Substitutions in a minibinder against a kinesin light chain

The target, a kinesin light chain sequence from Adineta: MSDYPKALSYFEKALVIRQQSLPSNHPDLGASYNNIGNVYREMRDYPKALLSHESALAIQEQSLPSNHPNLGSTYNNIGLVYDSMGDYLKALSYYEKDLATGQQSLPFNHPDLYTSYNNIGAVYENMGNYSKAHSFYERAVQNGQQSLSSNHPTLQKLRKNLEDIKKKL

The starting binder, of 78 residues: SLNLPAFDRRSREEKERLIAFFRGAHEFLRRRREFYERLYRESGRKNPVYKRWLEKLREYEREAARDLRELEERFRAS

The two are predicted to dock like this:
């Protein structure tokens, strides 16, 4: 048995204390729910992961503008859950919401954009659409090169994804 | 207590993800402790609810830091 339940317990302890001292729509509660959802996803408890992230989303939609980066981050987290479940159409829908949020509010070369492009590319790859996967991995590398040093581990990973998909074309 | 045998059997990437979760949890507890230290101080150190929450947060933060340090040490030794 892994220690994910123990990590979860620390996030839950922090959540209980935050609930005693913060309004129900406070953004810090959204962050707590997102962390809990991410742990449930690693434990493969997808119903609880979705419930947690949807609680974060409900708080953030009430308290944040529609283009806020934290809202995009929550969309990305929901996309990751559906991706892990193999529901690629729903994963893509949420990753595209994340991307749209970032494109409205972030510079073209902002690092959050390469995460969105990479996740969309990975979904198309899993669906067997290698042409679209290649296009999105290419955008991820282009964006990452503008925001990361040339030897940054993240950029190397983005480049590896691009090189790997080229072999499948 | 940590399940170190299960941790040892994980891939490098799985170990890194688990450590990242413990690091995040520790950081969350630390930020909350700092927040309540300020609130308690601003109350003139007289609010018993803030004092109790602060004591709980200090305990949880120490426990999370200990767990994180043990996982990090084990990861570096492997």
């Amino acid at each position: 048995m892994s220690d994910y339940p123990k990590a979860l317990s620390y996030f839950e302890k922090a959540l209980v204390i935050r609930q005693q001292s913060l309004p129900s729509n406070h953004p810090d509660l959204g962050a707590s729910y997102n962390n809990i959802g991410n742990v449930y996803r690693e434990m493969r408890d997808y119903p609880k992961a979705l419930l947690s992230h949807e609680s974060a989303l409900a708080i953030q939609e009430q308290s944040l503008p529609s283009n806020h980066p934290n809202l995009g981050s929550t969309y990305n987290n929901i996309g990751l859950v559906y991706d892990s479940m193999g529901d690629y159409l729903k994963a893509l829908s949420y990753y595209e919401k994340d991307l749209a949020t970032g494109q409205q509010s972030l510079p073209f070369n902002h690092p959050d954009l390469y995460t969105s492009y990479n996740n969309i590319g990975a979904v198309y790859e899993n669906m067997g659409n290698y042409s679209k996967a290649h296009s999105f991995y290419e955008r991820a590398v282009q964006n990452g090169q503008q925001s990361l040093s040339s030897n940054h581990p993240t950029l190397q990973k983005l480049r590896k994804n691009l090189e790997d998909i080229k072999k499948k074309l | 207590s940590l399940n170190l045998p299960a941790f040892d059997r994980r891939s490098r990437e799985e170990k890194e993800r688990l450590i990242a979760f413990f690091r995040g949890a520790h950081e969350f507890l630390r930020r909350r402790r700092e927040f309540y230290e300020r609130l308690y101080r601003e109350s003139g150190r007289k609010n018993p609810v803030y004092k109790r929450w602060l004591e709980k947060l200090r305990e949880y933060e120490r426990e999370a830091a200990r767990d994180l340090r043990e996982l990090e040490e084990r990861f570096r030794a492997s």

The site ran from the target's first residues along a helix bearing Tyr4, Lys6, Tyr10, Phe11, Ile17, Arg18 and Ser21, and reached Asn35, Val39 and Glu42 on the next helix. The binder met it with its N-terminal loop and helices 2 and 3. All complexes here were modelled, and all outcomes are predictions rather than measurements. Each mutant was made from, and compared with, the best design so far, called the incumbent. Substitutions always refer to the binder.

1. A25V+K56D+Y60K. In helix 2, Ala25 lay against target Phe11. In helix 3, Lys56 grazed target Ile17 and Tyr60 rested on target Lys13 and Ile17. With these substitutions, predicted affinity fell. The mutant could not be placed reliably. Crowding at 25 or a new lysine near target Lys13 might have been responsible.

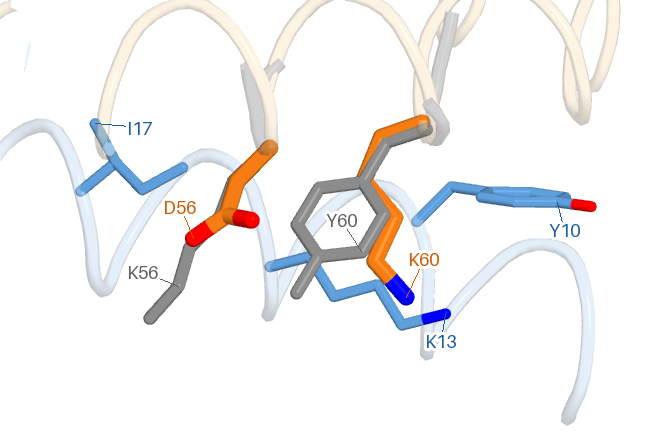
Y60K and K56D near target Tyr10, Lys13 and Ile17, with the mutant laid onto the earlier pose, old side chains gray, new ones orange and target residues blue. Only one of the repeated predictions is pictured each time, with dashes for its possible hydrogen bonds; a bond that most other predictions lack is treated as absent in the text.

2. A25Y. This time only the methyl group facing target Phe11 was replaced. The prediction was a loss for binding. No dependable arrangement emerged, suggesting that helix 2 lay too close to the target here to admit a ring.

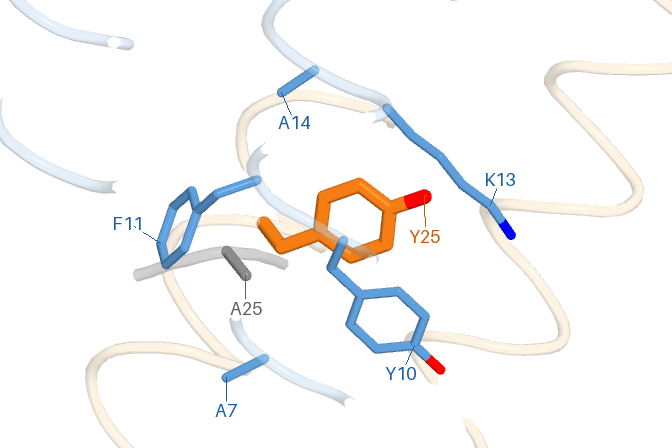
A25Y beside target Ala7, Tyr10 and Phe11.

3. F22G. Phe22, in helix 2, covered target Asp3, Lys6, Ala7 and Tyr10. The computed binding outlook was negative. The modelled placement became uncertain. Glycine removes the whole side chain and destabilizes helices, and either effect could have mattered.

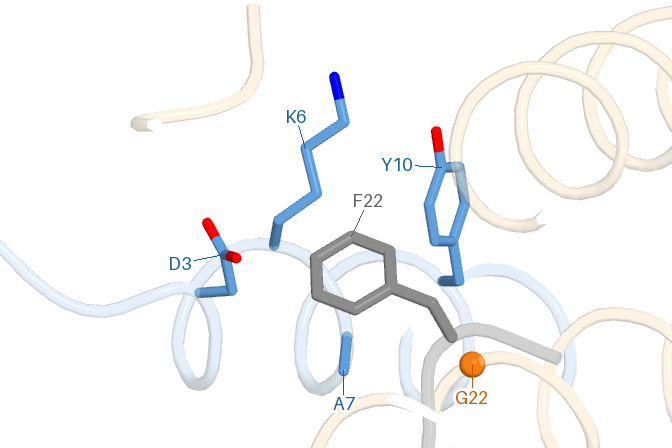
F22G among target Asp3, Lys6, Ala7 and Tyr10.

4. S1N+A25E+D67K. Ser1, at the loop's tip, brushed target Asp3 and Lys6, and Ala25 faced target Phe11. Asp67, in helix 3, formed a salt bridge with target Lys6 and a hydrogen bond with Tyr10. This mutant was predicted to bind more weakly than the incumbent. It found no convincing fit. Burying a charge at 25 and reversing one at 67 were both plausible costs.

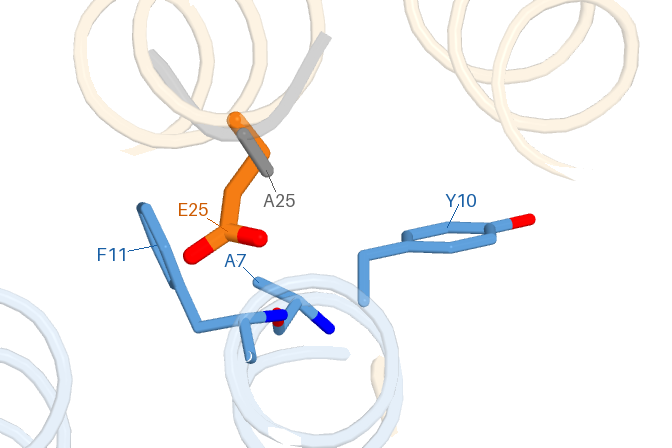
A25E near target Ala7, Tyr10 and Phe11, with the mutant laid onto the earlier pose.

5. R32W. Arg32, in helix 2, made a salt bridge with target Asp28 but also pressed against the similarly charged target Arg18. Introducing tryptophan gave tighter predicted binding. Its ring lay on target Ala14, Leu15 and Arg18, and binder Trp53 gained a hydrogen bond to target Gln20. Relief of repulsion, with added nonpolar contact, probably outweighed the lost bridge. This mutant became the incumbent.

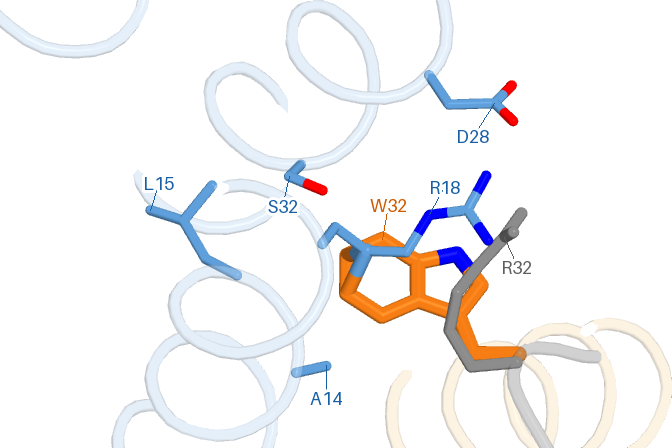
R32W amid target Ala14, Leu15, Arg18 and Asp28.

6. L18Y+F35E+Y36Q. Along helix 2, Leu18 touched target Asp3 and Tyr4, and Phe35 touched target Arg18. Tyr36 lay on target Ile17 and Ser21, hydrogen bonding to the former's backbone and to the latter. The computed verdict was strongly unfavorable. The complex could not be modelled with confidence. Losing neighboring aromatic rings may have loosened that end of the interface, although no substitution was isolated.

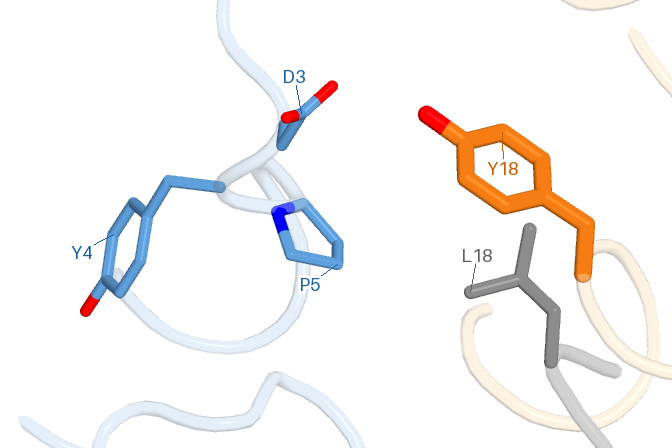
L18Y next to target Asp3, Tyr4 and Pro5.

7. S1A+A25M+D67E. Ser1 skimmed target Lys6, Ala25 sat against target Phe11, and Asp67 linked target Lys6 and Tyr10. With these changes, predicted affinity dropped sharply. No trustworthy placement resulted. Since glutamate preserved the charge at 67, bulk at 25 was the natural suspect, in line with A25Y, though the longer acid might also have fitted poorly.

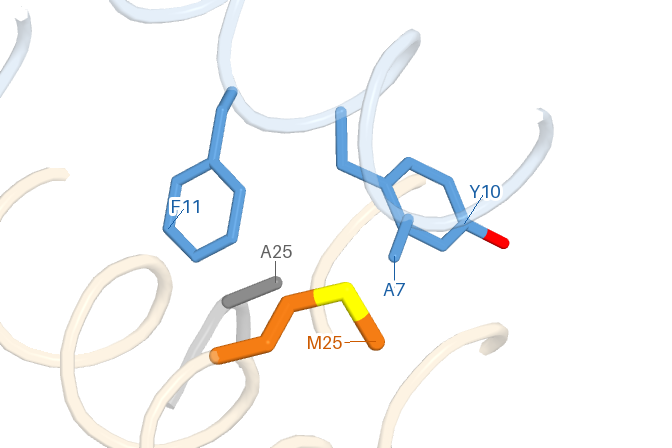
A25M beside target Ala7, Tyr10 and Phe11.

8. G24A. Gly24, in helix 2, made only glancing contact with target Phe11. The prediction was a non-event for binding. Alanine touched that ring just as lightly, so the methyl group apparently had room but little to do. The incumbent stayed.

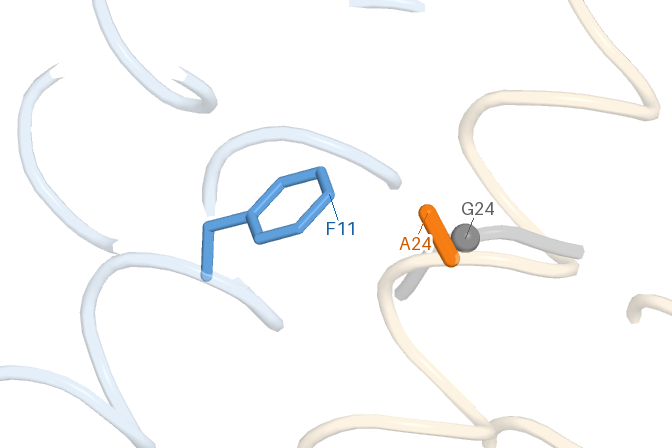
G24A near target Phe11.

9. L18Y+F21L+W53R. Leu18 met target Asp3 and Tyr4, while Phe21, also in helix 2, spanned target Tyr4, Asn38, Val39 and Glu42. Trp53, in helix 3, covered target Ile17, Gln20 and Ser21 and hydrogen bonded to Gln20. The modelled outlook for binding was negative. Tyr18 added a hydrogen bond to the target's Asp3 backbone, but Leu21 reached only Tyr4 and Val39, and Arg53 kept only Gln20. Binder Asn3 and Phe22 also lost contacts with the target's N-terminus. Uncovering target Ile17 or shifting that terminus could have explained the result.

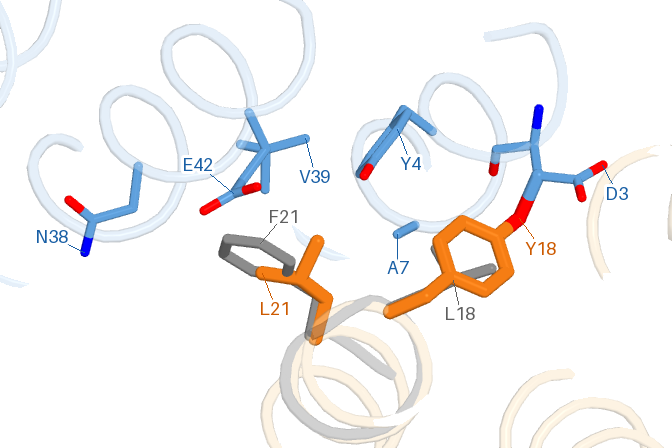
F21L and L18Y around target Asp3, Tyr4, Asn38, Val39 and Glu42.

10. F21T. Here Phe21 alone changed, removing the ring that stretched from target Tyr4 to Asn38, Val39 and Glu42. This mutant was predicted to bind far more strongly than the incumbent, and replaced it. Thr21 touched only Tyr4, while binder Trp32 gained contact with target Asp28. The contacts did not explain so large a gain; perhaps a smaller side chain let helix 2 settle better.

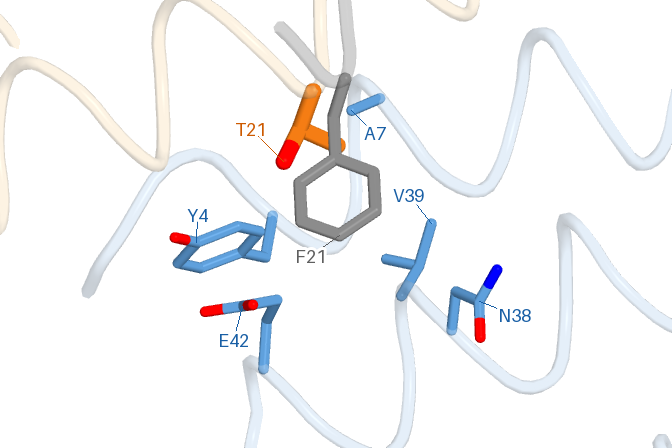
F21T with target Tyr4, Asn38, Val39 and Glu42.

11. W53Y. Trp53 lay across target Ile17, Gln20 and Ser21, with a hydrogen bond to Gln20. Predicted binding held steady on introducing tyrosine. The smaller ring kept Ile17 and Gln20 but lost Ser21 and the hydrogen bond, suggesting that covering the first two sufficed. The incumbent retained tryptophan.

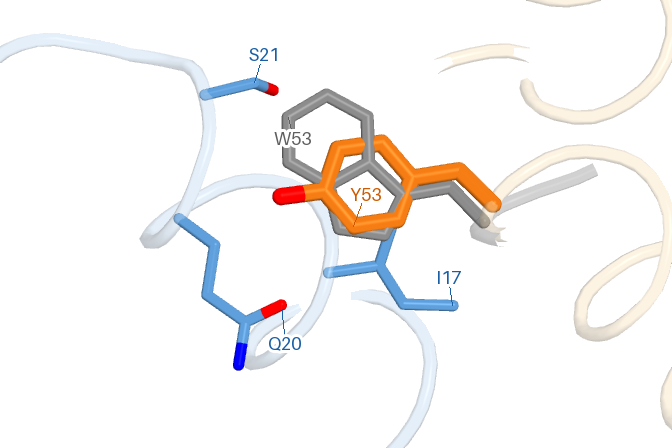
W53Y against target Ile17, Gln20 and Ser21.

12. G24A+W32D+R66E. Gly24 grazed target Phe11, Trp32 now rested on target Arg18 and Asp28, and Arg66, in helix 3, had no lasting target contact. The computed verdict was favorable. Asp32 formed a salt bridge with target Arg18, while Ala24 still only grazed Phe11 and Glu66 stayed clear. The bridge was the likeliest cause, though the charge reversal at 66 could have contributed. All three substitutions entered the incumbent.

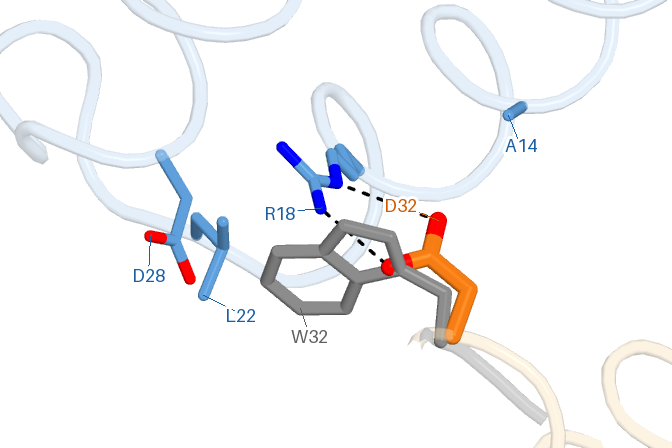
W32D near target Ala14, Arg18 and Asp28.

13. D32T+Y60R+D67M. Asp32 paired with target Arg18, Tyr60 leaned on target Lys13, and Asp67 bonded to target Lys6 and Tyr10. With these substitutions, predicted affinity fell steeply. Thr32 made a hydrogen bond to Arg18, Arg60 touched Tyr10 and Lys13, and Met67 merely lay against Lys6 and Tyr10. Binder Phe22 and Ala25 lost target Tyr10, although new contacts appeared elsewhere. Removing both salt bridges while adding positive charge near Lys13 probably cost more than those could repay.

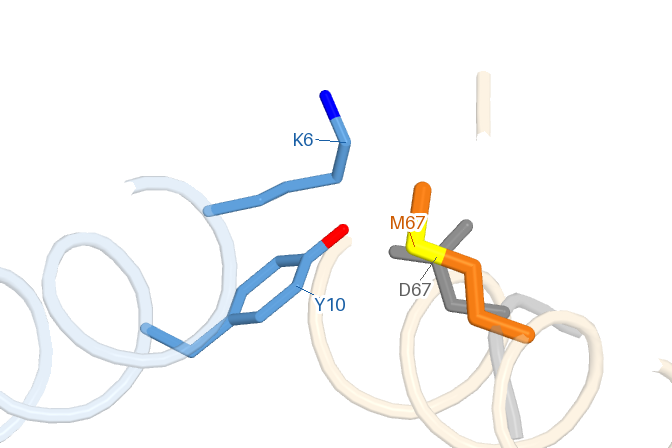
D67M beside target Lys6 and Tyr10.

14. D32Y. Only the aspartate paired with target Arg18 was changed. The prediction was a loss for binding. Tyrosine lay on target Ala14 and Arg18 and hydrogen bonded to target Ser32, while binder Phe28 lost contact with Arg18. An aromatic ring had improved on arginine here, but apparently this one could not match an opposite charge.

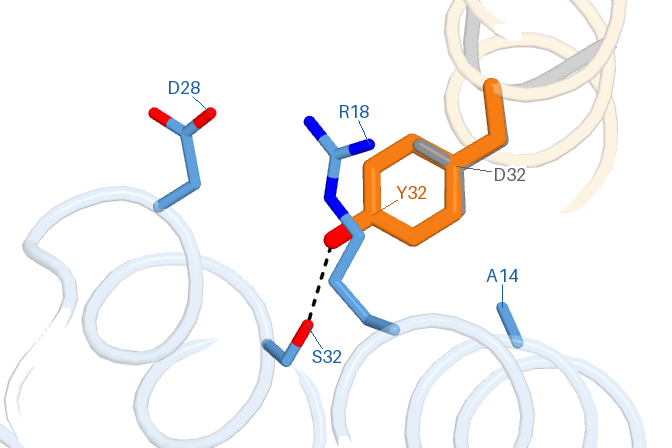
D32Y among target Ala14, Arg18, Asp28 and Ser32.

15. D32E. The acid bridging to target Arg18 was lengthened by a methylene group. The computed binding outlook was neutral. Glutamate kept the bridge; binder Phe35 gained contact with target Arg18, while binder Phe28 lost both Arg18 and Asn35. Charge seemed to matter more than length, and the incumbent kept aspartate.

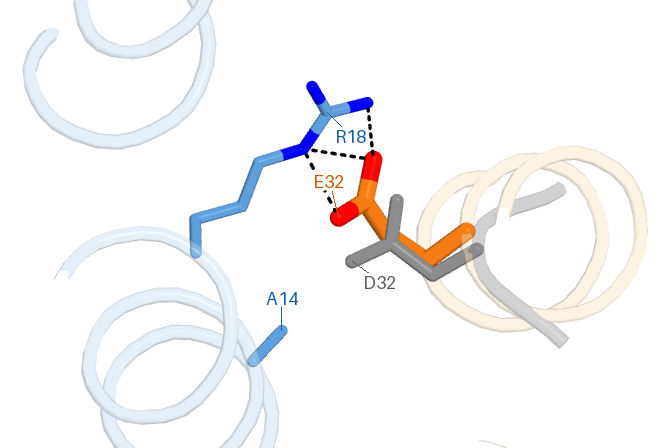
D32E with target Ala14 and Arg18.

16. R17N+F28Y+Y60K. In helix 2, Arg17 formed a salt bridge with target Glu42, and Phe28 nestled among target Phe11, Ala14, Arg18, Ser32 and Asn35. Tyr60 touched target Lys13. This mutant was predicted to bind more weakly than the incumbent. Asn17 only brushed Tyr4 and Glu42, Tyr28 lost Ala14 and Ser32, and Lys60 met Tyr10 and Lys13. The broken bridge, the added hydroxyl and the adjacent positive charges could each have contributed.

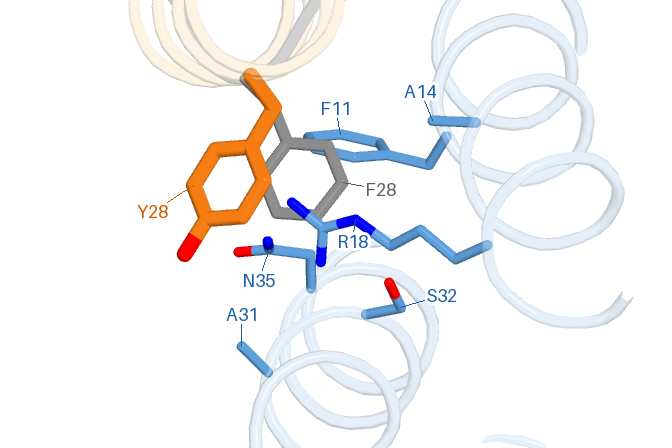
F28Y amid target Phe11, Ala14, Arg18, Ser32 and Asn35.

The best design was mutant 12, which differed from the start by F21T+G24A+R32D+R66E. Its interface was confidently modelled, and its predicted binding was far better than the start's.

Its sequence: SLNLPAFDRRSREEKERLIATFRAAHEFLRRDREFYERLYRESGRKNPVYKRWLEKLREYEREAAEDLRELEERFRAS

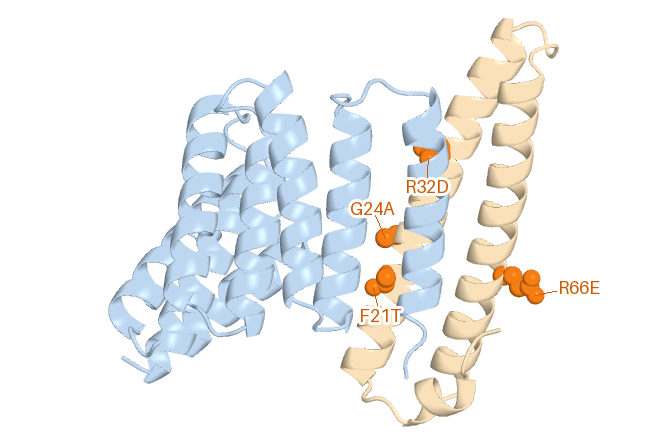
The final complex, with the target pale blue, the binder pale orange and side chains that differ from the start as orange spheres.

The predictions favor a binder that covers the target's first helix with nonpolar side chains and answers the surrounding charges. The clearest evidence supported binder Phe22 over target Ala7 and Tyr10, a small Ala25 against Phe11, threonine rather than phenylalanine at 21 beside Tyr4, and either acid at 32 opposite Arg18. Tryptophan or tyrosine served at 53, over target Ile17 and Gln20.

They also favor keeping binder Arg17 opposite target Glu42, Asp67 at Lys6 and Tyr10, Leu18 by Tyr4, Phe28 by Phe11, Tyr36 by Ile17 and Ser21, and Tyr60 by Lys13, though these positions were changed only in combinations. The predictions argue against bulk at 25, glycine at 22, positive charge at 32 and, less certainly, positive charge at 60 or 67, where the target already presents lysines.